User: The target is a bacterial helix-turn-helix transcriptional regulator: MVATEERAHGRAVTEVFELLGKRWQLRIIWELRTGAATFRELQQRCDGVSPSVLAARLQELRDAAIIEHDDGYRLTAAGDDLLTVYQPISDWTRKWRSPEP

The starting design is a 94-residue minibinder: HKMTVLEKIKEKFGDEFDGLYEDLKEDFYNEYKKNGLTDEKEIDKKFRYDFLVFLYQFIFDYNKDDSDILSAEEREKLLKDIDEEMEEAKKELQ

Predicted complex (target, then binder):
Amino acid sequence: MVATEERAHGRAVTEVFELLGKRWQLRIIWELRTGAATFRELQQRCDGVSPSVLAARLQELRDAAIIEHDDGYRLTAAGDDLLTVYQPISDWTRKWRSPEP
Amino acid sequence: HKMTVLEKIKEKFGDEFDGLYEDLKEDFYNEYKKNGLTDEKEIDKKFRYDFLVFLYQFIFDYNKDDSDILSAEEREKLLKDIDEEMEEAKKELQ
Repeated sequence: MVATEERAHGRAVTEVFELLGKRWQLRIIWELRTGAATFRELQQRCDGVSPSVLAARLQELRDAAIIEHDDGYRLTAAGDDLLTVYQPISDWTRKWRSPEP
Repeated sequence: HKMTVLEKIKEKFGDEFDGLYEDLKEDFYNEYKKNGLTDEKEIDKKFRYDFLVFLYQFIFDYNKDDSDILSAEEREKLLKDIDEEMEEAKKELQ
């Protein structure tokens, strides 16, 4: 009933945070904001990522329907939607790291 | 007939690797065409070499995160096999 649906939604939100909390996930989504990129372009933009790690991250994002590959890796509509949360997080971080009264 | 490194990798990693292979193939082929290479035989030879270079790095860094698909021994054998195929592919490009 309603309480069960609220717990299921809470677990889904937790799963999304766990997905996005893996290293490189948010960076990959960010680097795709301006358009499609090949695997090699993403490697360059995500300096320091190994090919096996990048491959795993991309597969996880594809499995979650956040990205697709069609003439390069690109954000889906869901991925574009997800970008909208970056500005609020950035705004919150600026205030959090800024100790002024 | 001796299995290629690609056949060994597909057997070991399964369907998820097939998706990566197809993504990379499309990326490389599109890049070659943008750079003016249109002969399909030359494209195929260049891709074979370029993909083996990618595969070497992929296997070299394989155990850095959290997978048990390859033992250290299997990893070293694959790296050696990749090196051998890479040398053959390089000769075909010359």

How does it sit?

Advisor: Binder helix 2 lays L20 and L24 against target F39, while D23, E26, D27, N30 and E31 make polar contacts around target R40, R62, H69 and D71. From binder helix 3, F54 and F58 cover target P51. All structures and outcomes here are computed, not measured.

User: Taking the best design so far as the parent, what do E31→K and F58→L do?

Advisor: E31 forms a salt bridge with target R40, and F58 rests on target P51 and S52. The mutant is predicted to destabilize the complex greatly and cannot be placed reliably. Charge repulsion and a smaller hydrophobic side chain may both contribute.

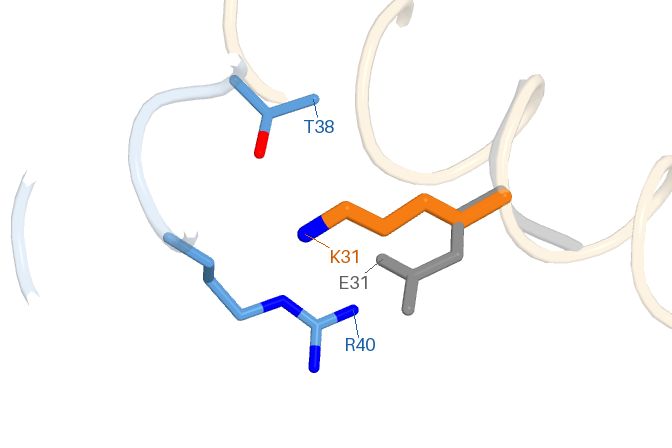
E31→K on the parent's pose near target T38 and R40, with the old side chain gray, the new orange and target residues blue. Only one of the repeated predictions is pictured each time, with dashes for its possible hydrogen bonds; a bond that most other predictions lack is treated as absent in the text.

User: And L20→M with D61→H?

Advisor: L20 touches target F39 and A55; D61, in helix 3, meets target S50. This pair underperforms in silico. Its placement is uncertain, leaving the cause open.

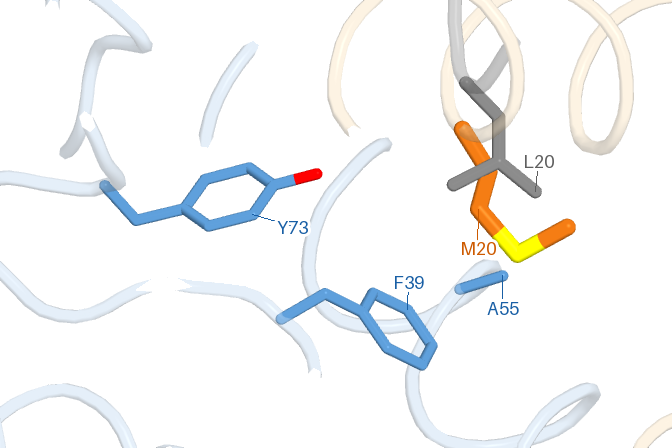
L20→M beside target F39, A55 and Y73.

User: What about E16→K and F54→I?

Advisor: E16, in helix 2, lies near the like-charged target D63, and F54 contacts target F39 and P51. The edits are predicted to be deleterious, with no dependable pose. Losing the aromatic ring may outweigh any relief of repulsion.

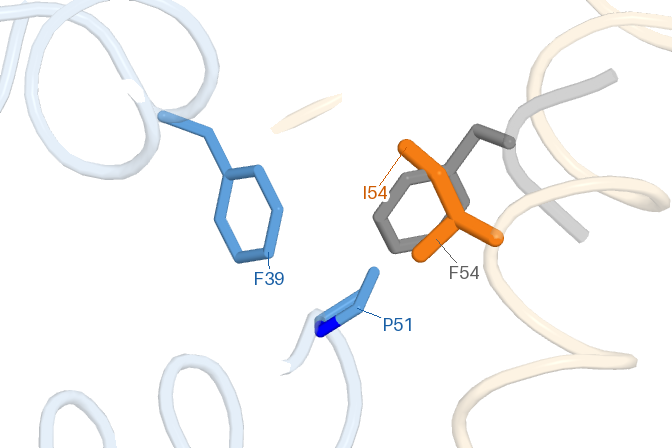
F54→I beside target F39 and P51.

User: How do D15→K and E16→L fare?

Advisor: D15 has no lasting contact, while neighboring E16 faces target D63. The mutant outperforms in silico and becomes the parent. L16 settles against target A55 and A56, plausibly trading repulsion for hydrophobic contact, and K15 finds no steady partner. Binder D66 gains target V53, while F54 loses target P51.

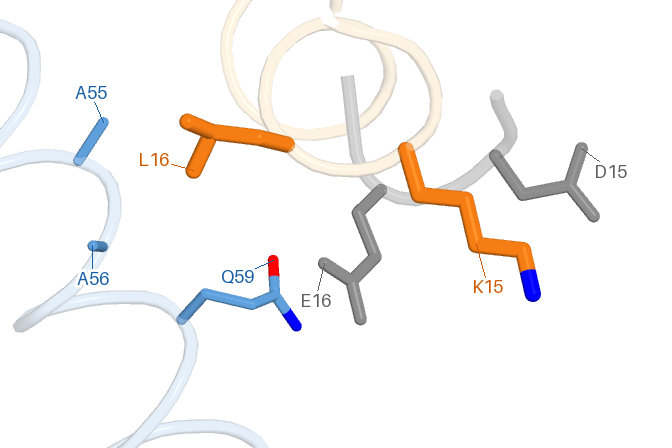
E16→L and D15→K near target A55, A56 and Q59.

User: What of D23→E with D27→S?

Advisor: D23 forms a salt bridge with target R62 and hydrogen-bonds to target H69 and Y73. D27 touches target T38 and also bonds to H69. The pair is predicted to be strongly deleterious. No reliable pose emerges; this network may need precise side-chain lengths.

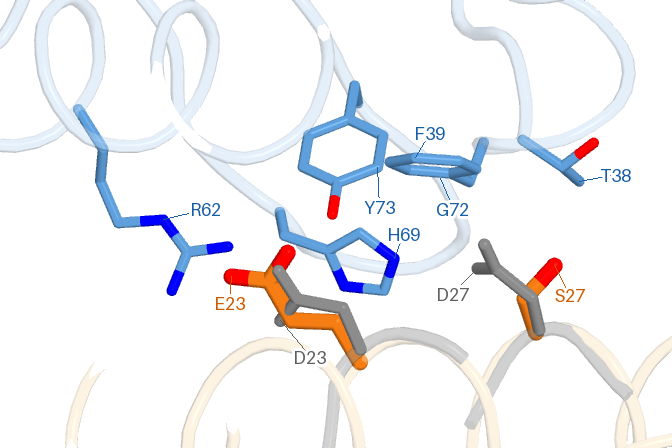
D23→E and D27→S on the parent's pose, near target T38, R62, H69 and Y73.

User: And N30→H with F58→E?

Advisor: N30 hydrogen-bonds to target D71, and F58 covers target P51 and S52. In silico, the mutant underperforms badly and has no clear placement. Burying a charge against proline is probably costly, though the edit at 30 could matter too.

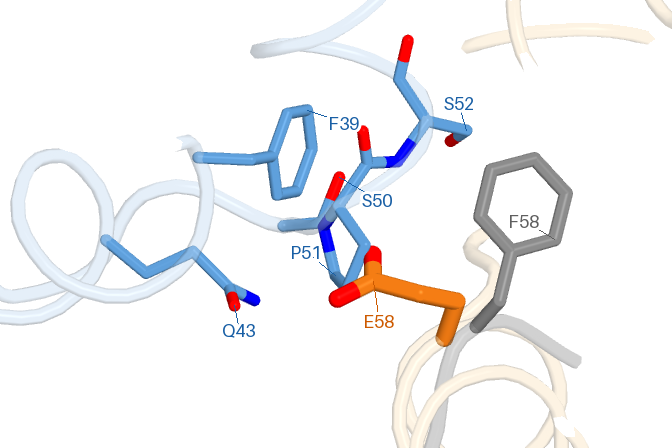
F58→E on the parent's pose, near target P51 and S52.

User: What happens with E26→R and D27→Q?

Advisor: Both old residues hydrogen-bond to target H69, and E26 also bonds to the target D71 backbone. The edits are predicted to destabilize the complex severely. The pose is unresolved, perhaps because longer side chains fit poorly around H69.

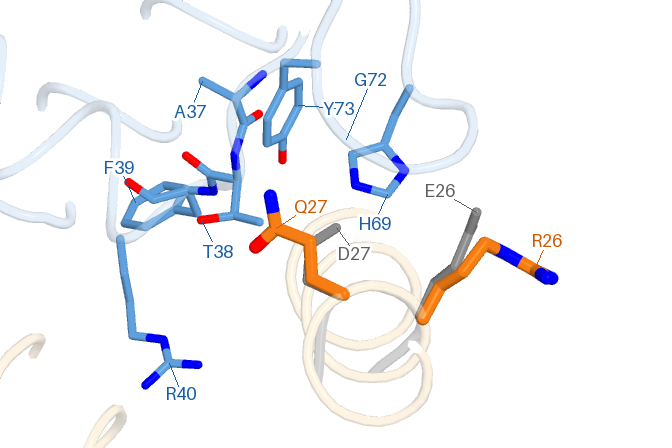
D27→Q and E26→R on the parent's pose, near target T38 and H69.

User: How about E26→L and E31→R?

Advisor: E26 bonds to target H69 and D71, while E31 pairs with target R40. This mutant is predicted to be highly deleterious and lacks a trustworthy pose. Leucine's side chain cannot hydrogen-bond, and arginine likely repels R40.

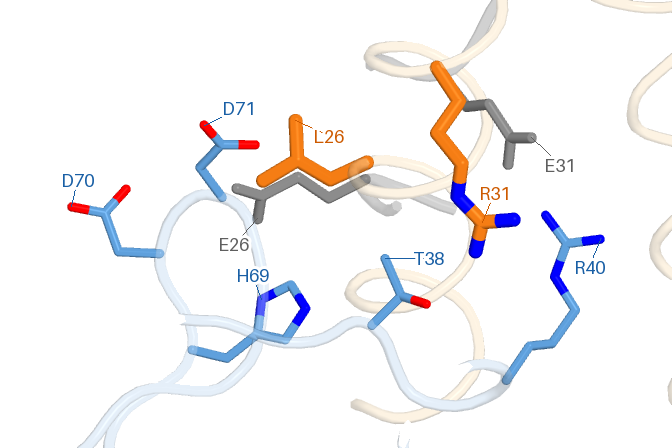
E26→L and E31→R on the parent's pose, near target R40, H69 and D71.

User: And D23→T with D27→Y?

Advisor: D23 engages target R62, H69 and Y73; D27 meets target T38 and H69. The pair underperforms in silico by a wide margin, without a settled pose. Removing both carboxylates presumably dismantles the polar network.

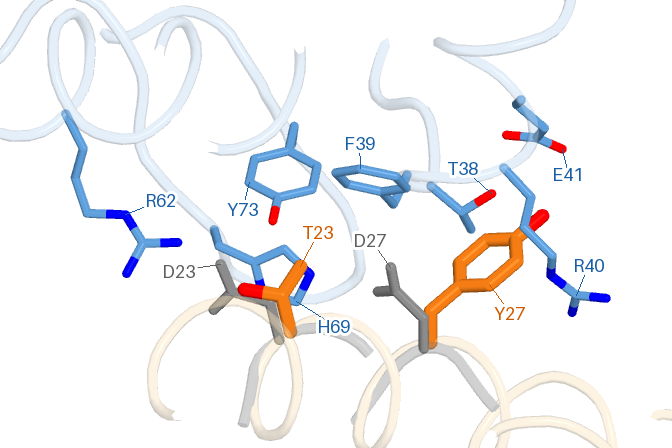
D23→T and D27→Y on the parent's pose, near target T38, R62 and H69.

User: What do Q57→E and D66→E do?

Advisor: Q57, in helix 3, grazes target Q43 and P51, and loop residue D66 touches target V53. The edits are predicted to stabilize the complex, and both carry forward. E57 hydrogen-bonds to target Q43 and rests against P51. E66 keeps its contact and adds a salt bridge to target R57, probably through longer reach. Target P51 regains binder F54 and loses binder D61.

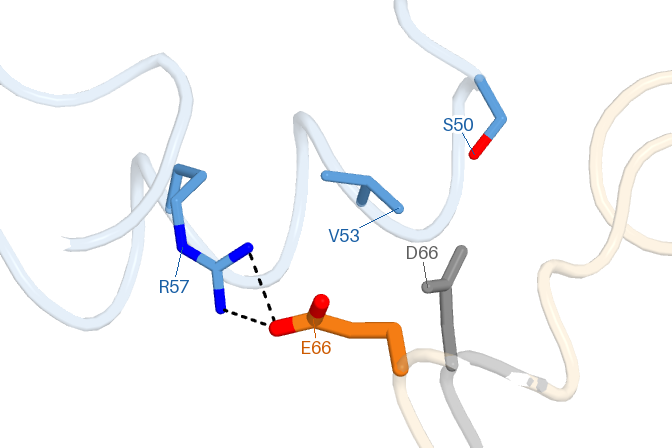
D66→E beside target S50, V53 and R57.

User: What about E26→P with F54→Q?

Advisor: E26 bonds to target H69 and D71, and F54 lies against target F39 and P51. The mutant is predicted to be severely deleterious. The binder sits differently, with P26 disengaged and Q54 only brushing target F39 and R40. Proline may distort helix 2, while glutamine offers less hydrophobic surface.

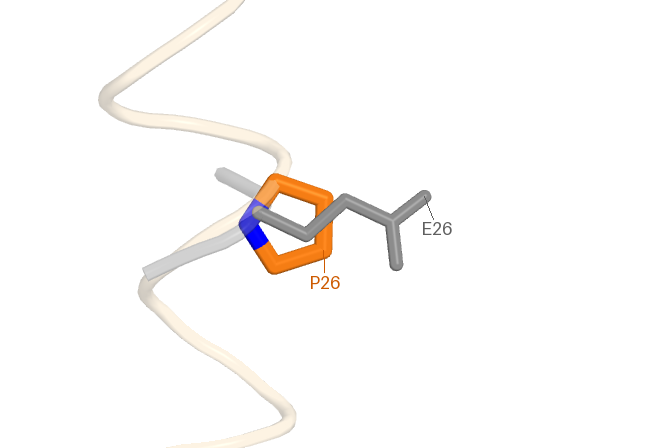
E26→P, with the parent laid onto the mutant's pose.

User: And D23→G with F54→L?

Advisor: D23 links target R62, H69 and Y73, while F54 covers target F39 and P51. Together the edits are predicted to destabilize the complex greatly, leaving its arrangement uncertain. Glycine cannot form the salt bridge, and leucine may fill the ring's space poorly.

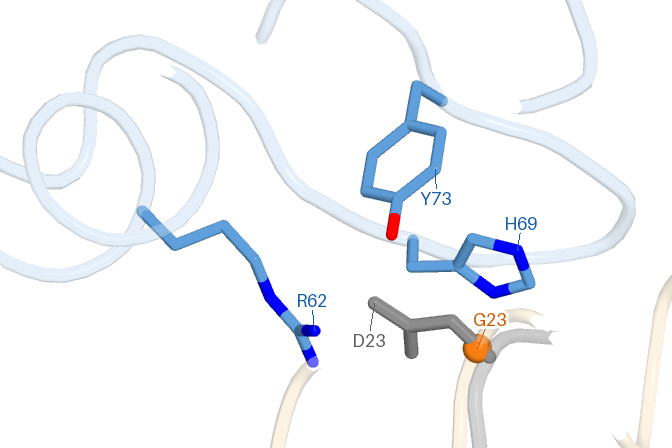
D23→G beside target R62, H69 and Y73.

User: How do E26→N and D50→Y fare?

Advisor: E26 reaches target H69 and D71; D50, in helix 3, has no regular partner. The mutant underperforms heavily in silico. Neither new residue makes lasting contact. D23 and D27 lose backbone hydrogen bonds with target H69 and F39 respectively, though D27 gains one to target G72. Asparagine may be too short here.

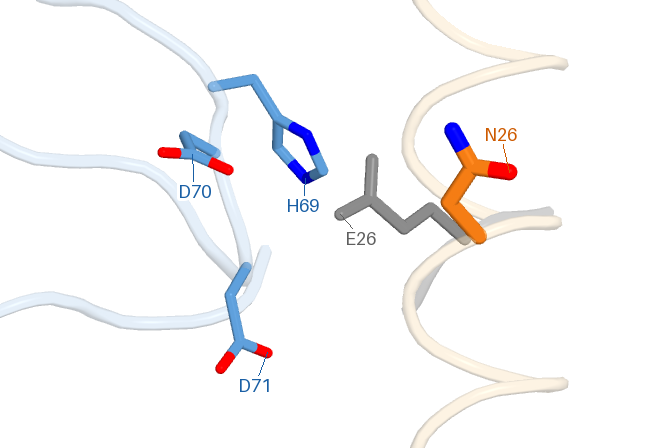
E26→N beside target H69, D70 and D71.

User: What of L24→F and E57→V?

Advisor: L24 leans on target F39, and E57 contacts target Q43 and P51. The pair is predicted to be strongly deleterious, with no credible placement. Crowding at F39 or the lost bond to Q43 could be responsible.

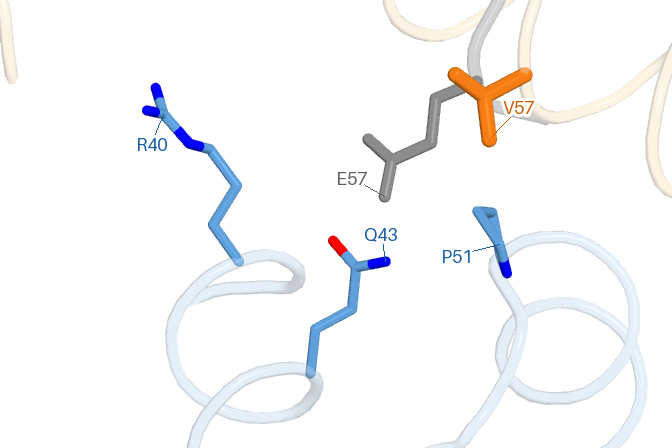
E57→V beside target R40, Q43 and P51.

User: And D27→I with F54→W?

Advisor: D27 bonds to target H69 and the F39 backbone, while F54 touches target F39 and P51. In silico, this mutant greatly underperforms. Its pose is undetermined, but isoleucine cannot replace those bonds, and tryptophan may be too bulky.

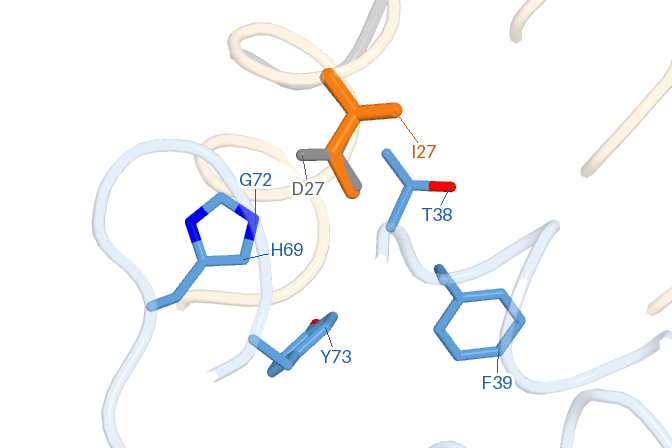
D27→I on the parent's pose, near target T38, F39 and H69.

User: What happens with G19→N and N63→D?

Advisor: G19, in helix 2, just skims target R62. Loop residue N63 has a backbone hydrogen bond with target S52 and touches target V53. The mutant is predicted to be beneficial and becomes the parent. N19 hydrogen-bonds to target Q59 and nestles against it and R62, while binder D63 keeps the old contacts. That suggests N19 fills a gap, though neither edit is isolated.

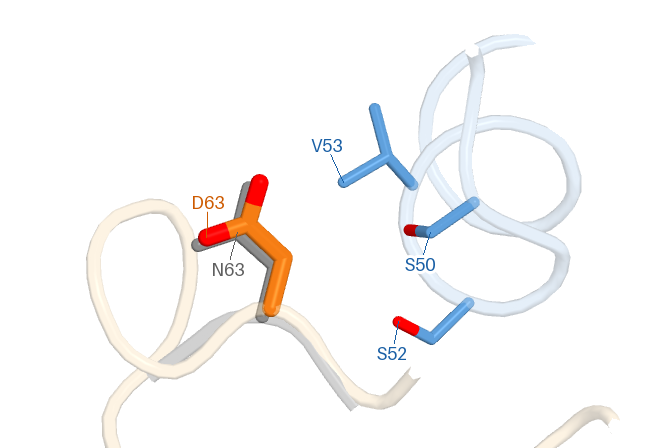
N63→D beside target S50, S52 and V53.

User: How about E26→Q and V53→K?

Advisor: E26 bonds to target H69 and D71 near the acidic target D70. The binder's own V53, in helix 3, has no steady contact. The edits are predicted to be neutral, so the parent stays. Q26 preserves the bonds and K53 stays unengaged, suggesting that reach and hydrogen bonding matter more than charge at 26.

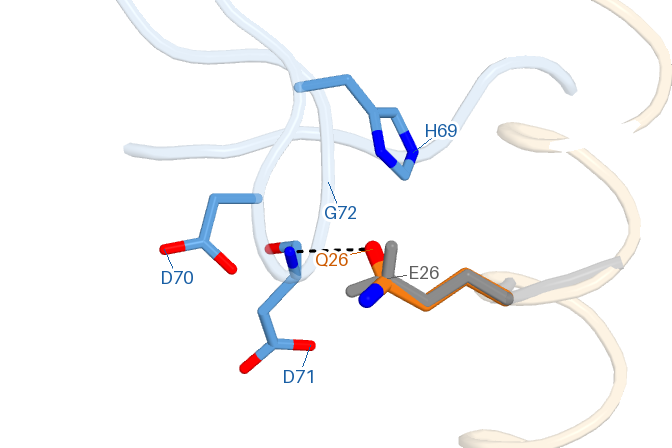
E26→Q beside target H69, D70 and D71.

User: And D27→Y with N30→K?

Advisor: D27 contacts target T38, F39 and H69, and N30 bonds to target D71. The mutant is predicted to destabilize the complex sharply and cannot be positioned confidently. Tyrosine probably overfills the aspartate's site; lysine's share is unclear.

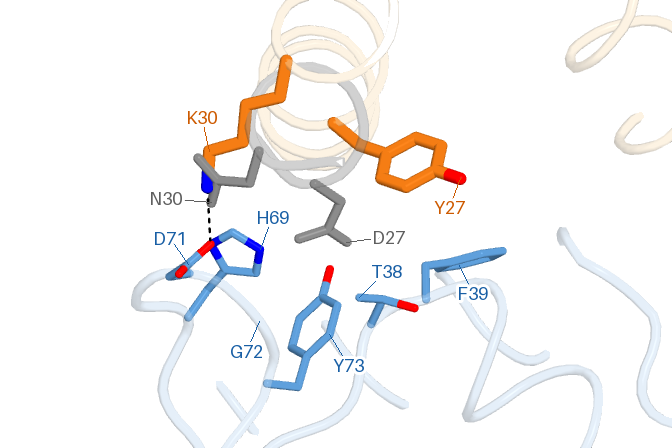
D27→Y and N30→K near target T38, F39, H69 and D71.

User: What do E26→Q and S67→F do?

Advisor: E26 bonds to target H69 and D71, while loop residue S67 has no consistent partner. The pair performs on a par with the parent in silico and is not kept. Q26 again holds its bonds, and F67 meets target S52 and A56. Binder E66 now approaches target E60, whose like charge may offset any gain.

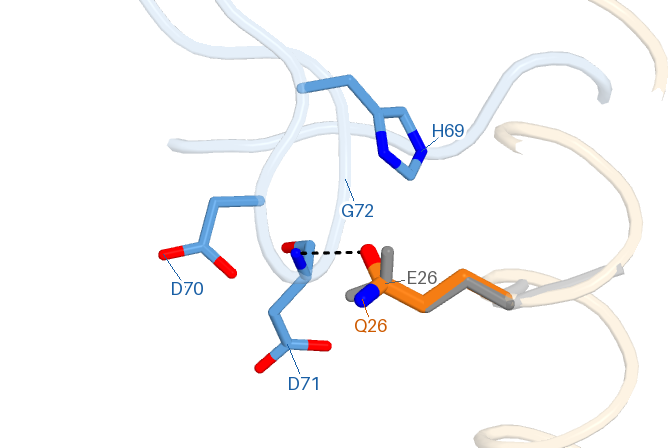
E26→Q near target H69, D71 and G72.

User: Which design is best overall?

Advisor: It carries D15→K, E16→L, G19→N, Q57→E, N63→D and D66→E, and far outperforms the start in silico. In its confidently modelled interface, K15 forms a salt bridge with target D63, while E57 is no longer among the steady contacts.

Its sequence is: HKMTVLEKIKEKFGKLFDNLYEDLKEDFYNEYKKNGLTDEKEIDKKFRYDFLVFLYEFIFDYDKDESDILSAEEREKLLKDIDEEMEEAKKELQ

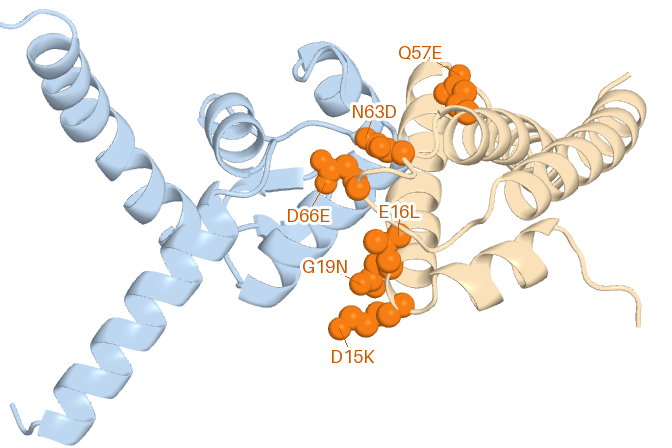
The final complex, with the target pale blue, the binder pale orange and side chains changed from the start as orange spheres.

User: What does this target want from a binder?

Advisor: Because edits come in pairs, individual roles are inferred. The predictions favor short carboxylates at binder 23 and 27 around target H69, glutamate or glutamine at 26, and an acid at 31 facing target R40. They favor leucines at 20 and 24 and phenylalanines at 54 and 58 over target F39 and P51. At the edges, they prefer a hydrophobic residue at 16, a hydrogen-bonding one at 19, and an acid at 66 long enough to reach target R57. They argue against positive charge at 31, bulk at 27, proline at 26, and polar replacements for those phenylalanines.